The target is Modifier of suppressor tRNAs, from Kanagawavirus.

Target sequence: MTKLFPDDIANLRLLGYLVSNKEGQTYVENDKYVIEEDFEQWHLYIIHENSYEFLDAFTSVYNAVDYIKDVLE

Starting binder: NLRLTPRDRELAPVAVVRAELVAEFNRALSRIFELRAEEAENGPTPAIEAEIAELYAFMRERFDLMLELERNNPGLPDFRRRVTKAANRRARQ

Here is the predicted structure of the unmutated complex.
Amino acid sequence: MTKLFPDDIANLRLLGYLVSNKEGQTYVENDKYVIEEDFEQWHLYIIHENSYEFLDAFTSVYNAVDYIKDVLE
Amino acid sequence: NLRLTPRDRELAPVAVVRAELVAEFNRALSRIFELRAEEAENGPTPAIEAEIAELYAFMRERFDLMLELERNNPGLPDFRRRVTKAANRRARQ
Repeated sequence: MTKLFPDDIANLRLLGYLVSNKEGQTYVENDKYVIEEDFEQWHLYIIHENSYEFLDAFTSVYNAVDYIKDVLE
Repeated sequence: NLRLTPRDRELAPVAVVRAELVAEFNRALSRIFELRAEEAENGPTPAIEAEIAELYAFMRERFDLMLELERNNPGLPDFRRRVTKAANRRARQ
């Protein structure tokens, strides 16, 4: 499990993300995206009505968040 | 309108190969969602669970190949980010 420190969790929440832990995996998500820690990387999915679509993977959760802000939005 | 360096031109065909792996990964993921919907309606079966397991193994292989491409091609992630950003900006115009 890639560790997020309390300051990281607070920063992510200020940016509008829910941070949770499910089945030993950390999730950082909002109503459009899911960032899942897996295999020592952060996997970015976009949420569709009945499915998810994988977009990319990053070594840092902040790289995934920056990708959302700078590339996708 | 994206200005490509000589290195960018070397990375472009590798980015295409990686995009194909992403597409394969997503086709498998979509199939898993279909199978999970079938399970929700008709109940799980050993055959459906076996197919789902095979799809997850396929996805893992594709993801490992994506990582290997990135390890062997420094700058590929940054190049892909720039290309995607340029394409998204053009689509919004």

All structures here are computer models, and every effect on binding is predicted from them rather than measured.

## Round 1: F25V

We begin with F25V, in the binder's first helix, and it is predicted to boost binding. Both the old phenylalanine and the new valine rest against F54, on a target strand. Elsewhere, binder R60 gains a salt bridge to target D38, and binder E70 no longer sits near the like-charged target D56. The smaller side chain may let the helices settle more comfortably. This design becomes the reference, the best so far, on which we build.

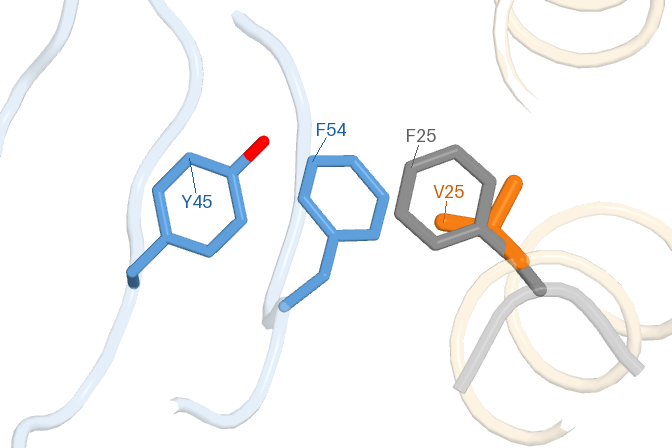
F25V beside target Y45 and F54, with the old side chain gray, the new one orange and target residues blue. These views use one predicted model apiece and draw its polar contacts as dashes; some don't hold up in repeat predictions, and the text doesn't count them.

## Round 2: L29E

With L29E, one turn along the same helix, the modelled interaction gets much weaker. The leucine lies against target Y45, Y52, E53 and F54, whereas the glutamate variant has no reliable docked position. A negative charge probably suits this largely aromatic, partly acidic patch poorly. We keep the reference.

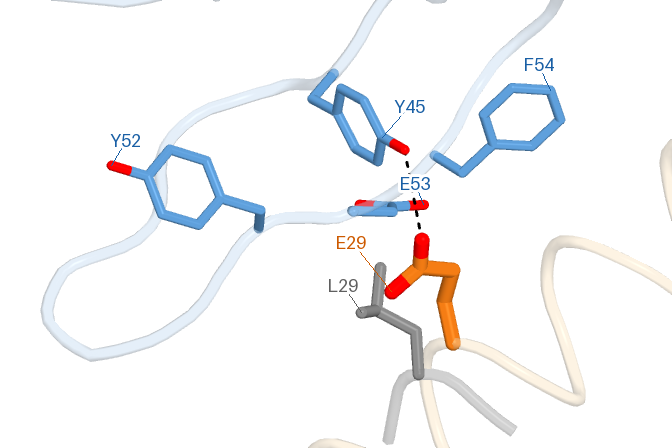
L29E with target Y45, Y52, E53 and F54.

## Round 3: N26T and L29F

Together, N26T and L29F are predicted to be very harmful. Binder N26 hydrogen-bonds to the backbone of target F54, which threonine only grazes. Phenylalanine at 29 still meets target Y45 and F54, but loses Y52 and E53. Either the missing bond or the bulkier ring could be responsible, and neither mutation stays.

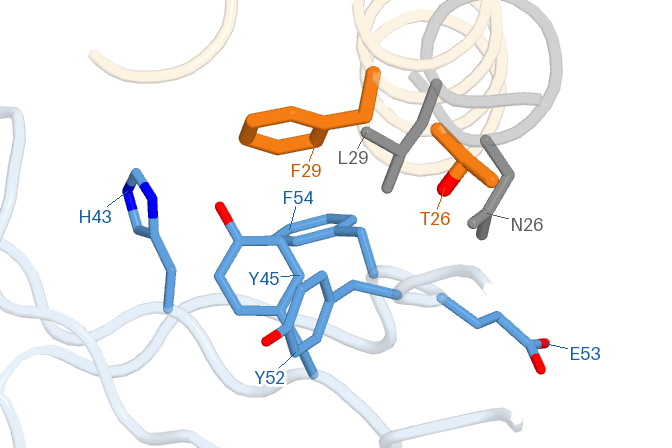
N26T and L29F near target H43, Y45, Y52, E53 and F54.

## Round 4: V22F and F63T

Next come V22F in the first helix and F63T in the second, a pair predicted to destabilize the complex severely. In the reference, both positions touch target F54, and binder F63 also covers target H43. The variant cannot be placed with confidence. Small, polar threonine may leave that surface uncovered, but this round cannot separate the mutations. Both are dropped.

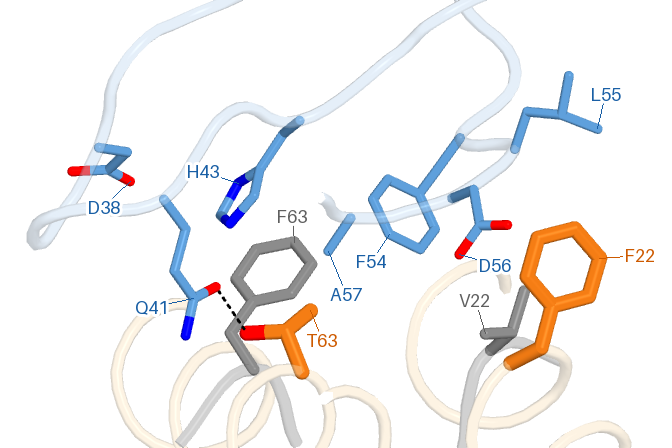
V22F and F63T around target Q41, H43, F54, L55 and D56.

## Round 5: N26D and L29E

Combining N26D with L29E is predicted to diminish binding sharply. These mutations put acids where the binder hydrogen-bonds to the target F54 backbone and covers the neighbouring tyrosines, and no convincing complex emerges. Aspartate lacks asparagine's side-chain hydrogen-bond donor, but L29E alone already has this effect, so the cost of N26D is unknown. The reference stands.

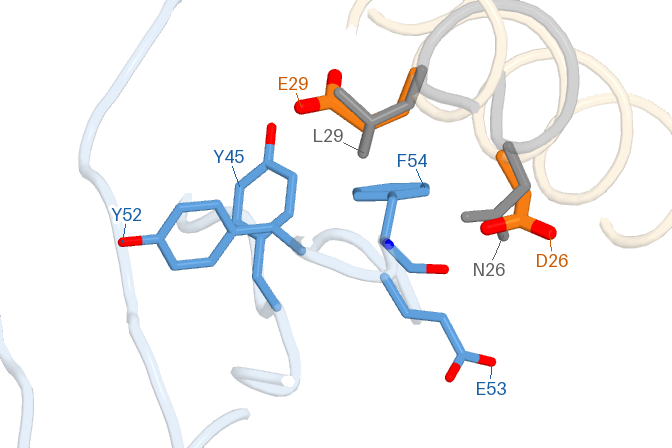
N26D and L29E facing target Y45, Y52, E53 and F54.

## Round 6: M66A

M66A, in the second helix, is predicted to be very harmful. The methionine reaches target F54, and with alanine the binder's placement becomes uncertain. A long, flexible, nonpolar side chain can mould itself around a ring, and may also support the binder's own core. A methyl group presumably does too little of either, so methionine stays.

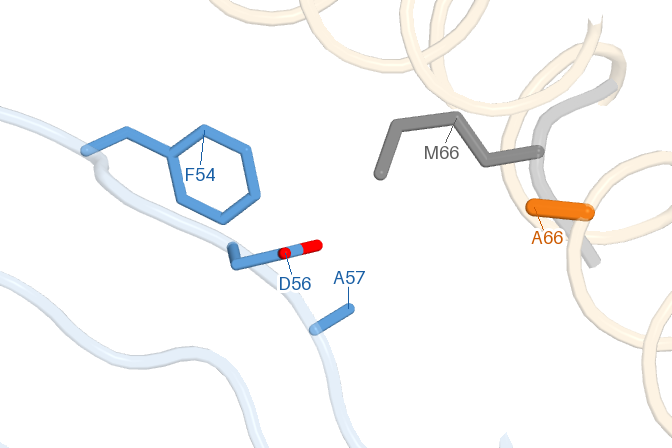
M66A near target F54, D56 and A57.

## Round 7: L29E and E70D

When L29E is paired with E70D in the second helix, the modelled interaction gets far weaker. This time the glutamate has a defined place, touching and hydrogen-bonding to target Y45, but leucine's contacts with target Y52, E53 and F54 are gone. Binder position 70 stays peripheral, brushing target Q41 before and A57 after. The polar bond seems a poor exchange for broad nonpolar coverage, and we discard the pair.

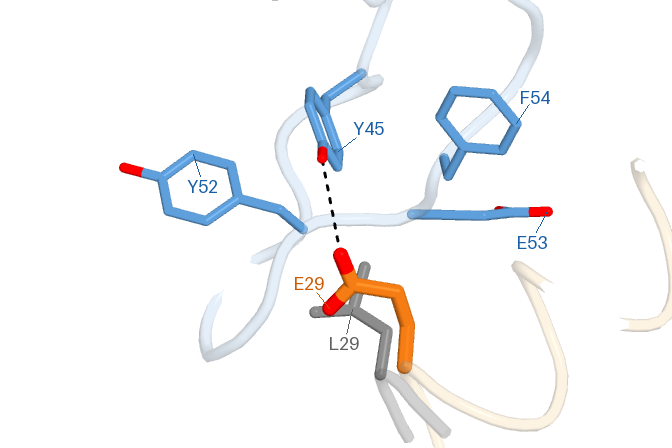
L29E alongside target Y45, Y52, E53 and F54.

## Round 8: V22F and Y56R

V22F with Y56R is predicted to stabilize the complex. Where valine touches only target F54, phenylalanine extends along the strand to L55 and D56. In the second helix, binder Y56 has no consistent partner, while arginine forms a salt bridge with target D38 and leans on F39 in the adjoining loop.

The binder shifts, bringing its M59 and F63 onto target F39 and giving up the N26 backbone bond. Both mutations add plausible contacts, so neither gets sole credit. They go forward together as the new reference.

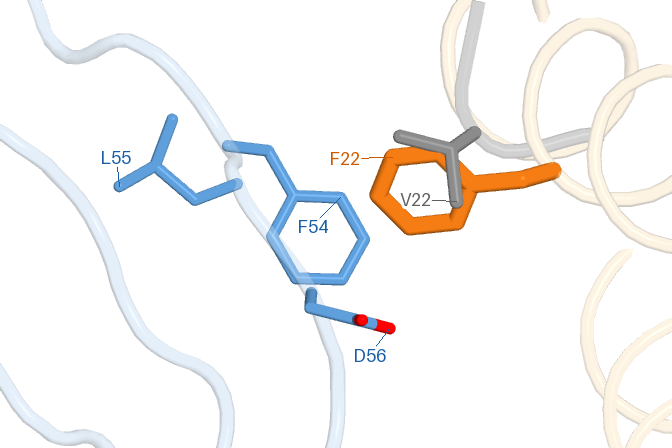
V22F along target F54, L55 and D56.

## Round 9: N26A and L67A

Now we take N26A and L67A, and the pair is predicted to diminish binding greatly. Before and after, binder position 26 only skims target F54, and position 67, in the second helix, skims Q41 and T59. These faint contacts do not explain the result. Indirect effects may matter, since binder F63 leaves target F54 and the third helix loses backbone hydrogen bonds to target D70 and V71. Neither alanine is kept.

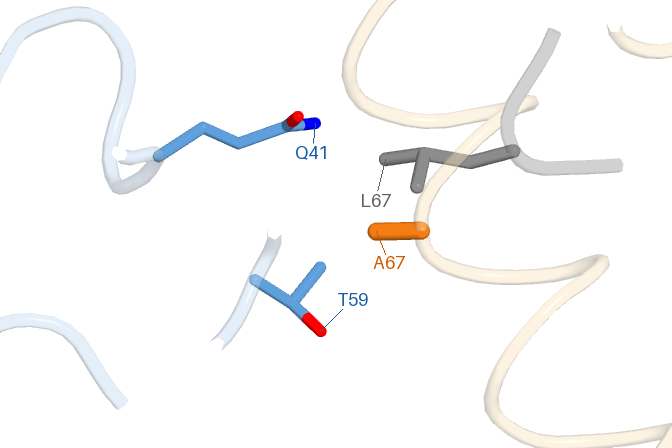
L67A next to target Q41 and T59.

## Round 10: M59K

A large predicted loss of binding follows M59K, in the second helix. The methionine sits against target F39, and the lysine variant finds no dependable binding position. Although lysine is similarly long and flexible, its charged tip prefers water and may be costly to tuck beside that ring. The reference is unchanged.

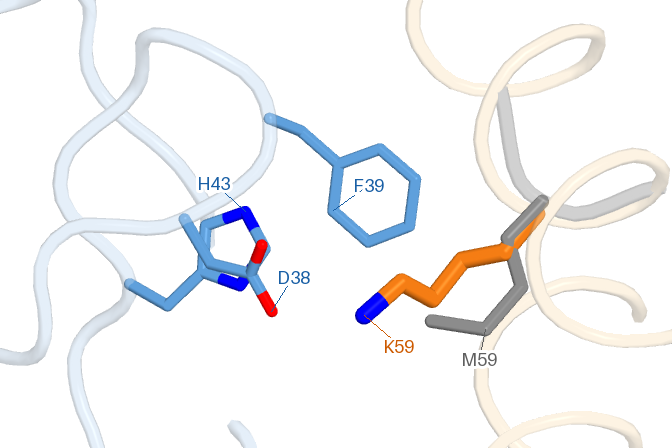
M59K, overlaid on the earlier design's pose, with target D38, F39 and H43.

## Round 11: R80Q

R80Q, in the third helix, is predicted to be harmless, though no real gain. Arginine's salt bridge to target D56 disappears, and glutamine finds no lasting partner. The binder repositions, with V25 and N26 regaining contacts to target F54 while R56 loses target D38 and F39. These exchanges may roughly cancel, suggesting that the R80 bridge is dispensable. The reference keeps its arginine.

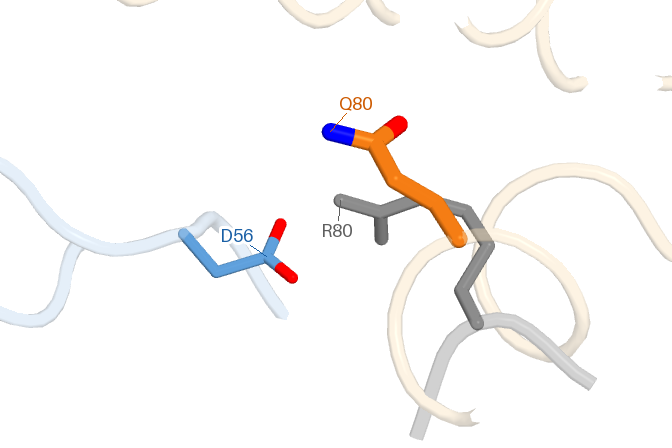
R80Q opposite target D56.

## Round 12: F63L

With F63L, the modelled interaction gets stronger. Phenylalanine touches target F39, Q41, H43, F54 and A57, and leucine retains just the aromatic F39 and F54. Around it, binder D64 gains a hydrogen bond to target Q41, binder L67 settles against Q41 too, and binder V25 returns to target F54. Leucine apparently keeps the useful nonpolar contact while letting its neighbours approach. This becomes the reference.

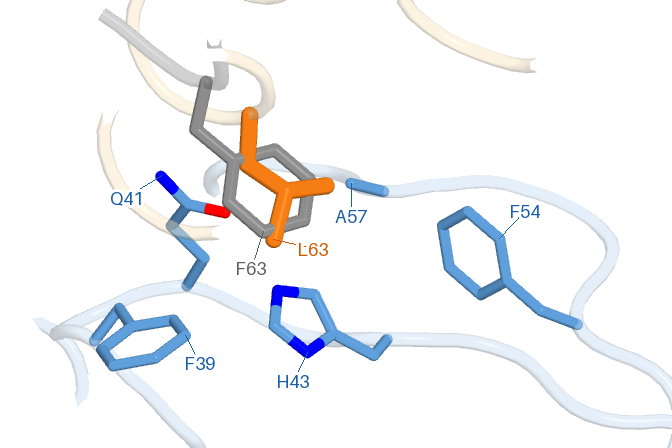
F63L among target F39, Q41, H43, F54 and A57.

## Round 13: D64E

The neighbouring mutation D64E is predicted to be harmful. Aspartate hydrogen-bonds to target Q41, whereas glutamate hardly reaches it. The charge is identical, so geometry is the likely cause: an extra methylene changes where the carboxylate can sit. We retain aspartate.

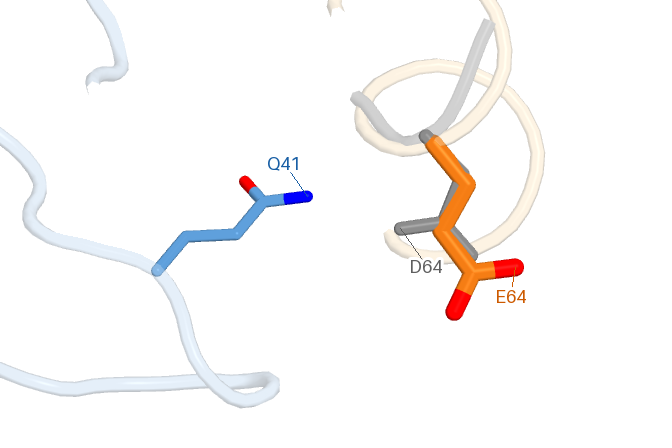
D64E beside target Q41.

## Round 14: R18H and M66K

R18H in the first helix, together with M66K, is predicted to destabilize the complex greatly. In the reference, binder R18 forms a salt bridge with target D56, which M66 now only brushes. The variant has no trustworthy docked arrangement. Histidine is shorter and mostly neutral, and lysine may disturb nonpolar packing, so either could contribute. Both are set aside.

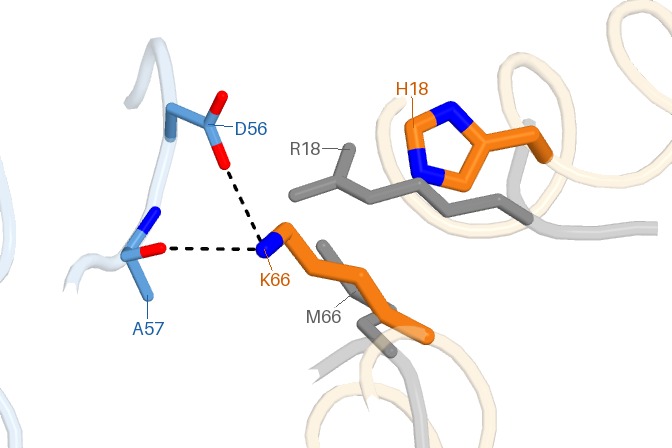
R18H and M66K near target D56 and A57.

## Round 15: N26G

For N26G, the prediction is much diminished binding. Asparagine makes only a glancing contact with target F54 at this stage, and glycine makes no steady one. So small a change in contact hardly explains the outcome. Glycine's flexibility might loosen the first helix, but that is conjecture. Asparagine remains.

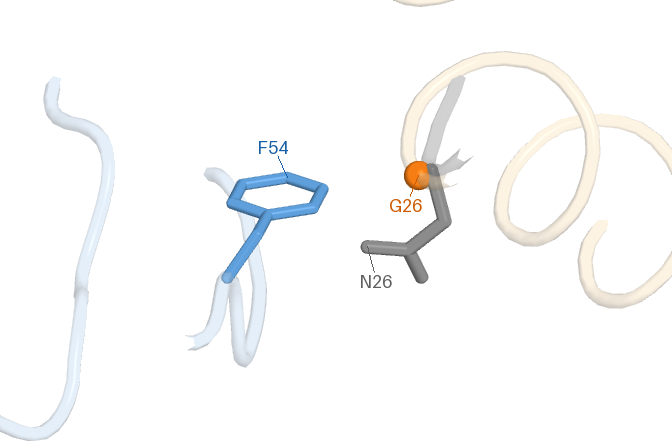
N26G by target F54.

## Round 16: L63A and K85I

The modelled interaction gets much weaker with L63A and K85I. Alanine at 63 keeps target F39 and makes a backbone hydrogen bond to Q41, but loses F54, and binder D64 loses its own bond to Q41. In the third helix, lysine and isoleucine at 85 both touch V71 on the target's helix. The contacts point toward alanine being too small, though neither mutation is tested alone. We keep the reference.

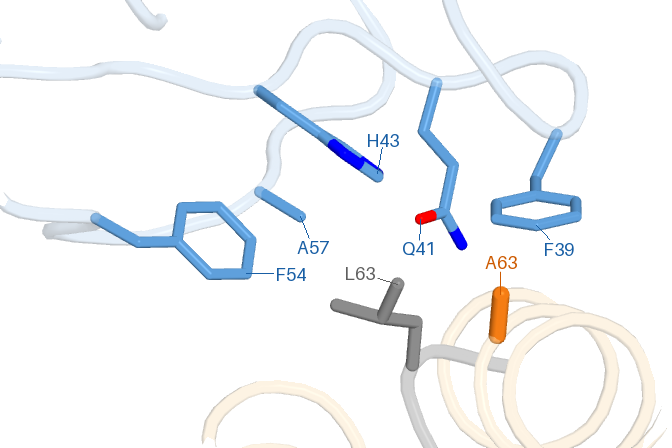
L63A with target F39, Q41, H43, F54 and A57.

## Round 17: F22D and K85M

F22D plus K85M is predicted to be very harmful. Binder F22 covers target F54 and L55, and binder K85 lies against target V71. After the mutations, the model cannot settle on a bound position. Putting an acid on a nonpolar patch beside target D56 looks the likelier problem, although K85M may contribute. Neither is adopted.

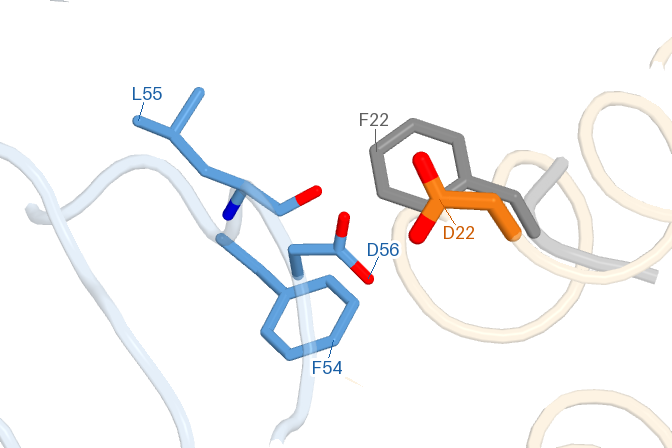
F22D facing target F54, L55 and D56.

## Round 18: R18N

On its own, R18N is predicted to diminish binding substantially. The salt bridge to target D56 goes, and the short, neutral asparagine holds no steady contact. Binder N26 regains its bond to the target F54 backbone, but binder L63 loses F54, and D64 and L67 lose target Q41. Arginine's reach and charge probably help position the whole interface, so it stays.

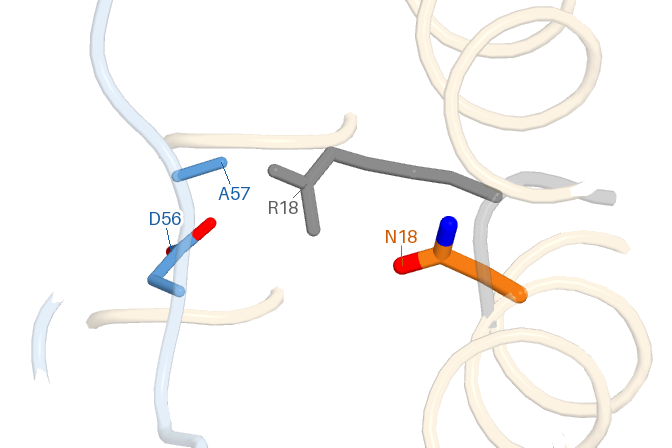
R18N near target D56 and A57.

## What this target wants

The best design overall is the reference from round 12. It carries V22F, F25V, Y56R and F63L, and is predicted to bind far better than the start, with a confidently modelled interface.

Final binder: NLRLTPRDRELAPVAVVRAELFAEVNRALSRIFELRAEEAENGPTPAIEAEIAELRAFMRERLDLMLELERNNPGLPDFRRRVTKAANRRARQ

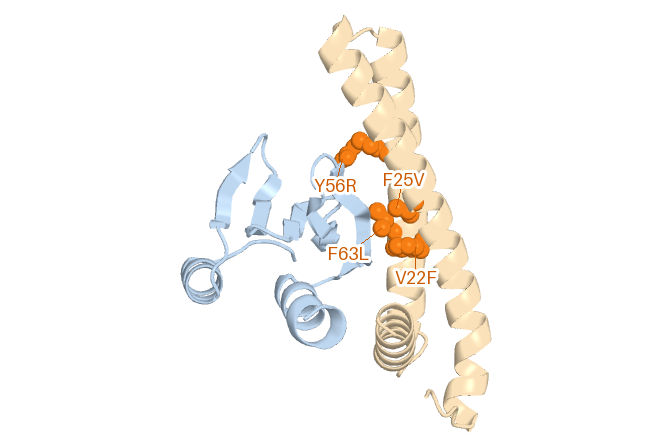
The final complex, with the target pale blue, the binder pale orange and side chains that differ from the start as orange spheres.

The predictions favor well-fitted nonpolar coverage of target F54 and F39. Binder F22, V25 and L29 gather around F54, and L63 spans both rings. Bigger is not always better, since valine beats phenylalanine at 25, as leucine does at 63. Methionines at 59 and 66 and asparagine at 26 look worth preserving, even without prominent final contacts.

Around that centre, the models favor binder R18 paired with target D56, and a short aspartate at 64 for target Q41. Binder R56 pairs with target D38, though it arrives with F22 and is never tested alone. Binder R80 appears replaceable. The third helix meets target Y67 and V71 through R81, T84, K85 and N88, but its preferences there remain largely untested.

The predictions argue against charges at the nonpolar binder positions 29 and 59, and probably 22. They also disfavor alanine at 66, glycine at 26, a longer acid at 64, and giving up the long, positive side chain at 18.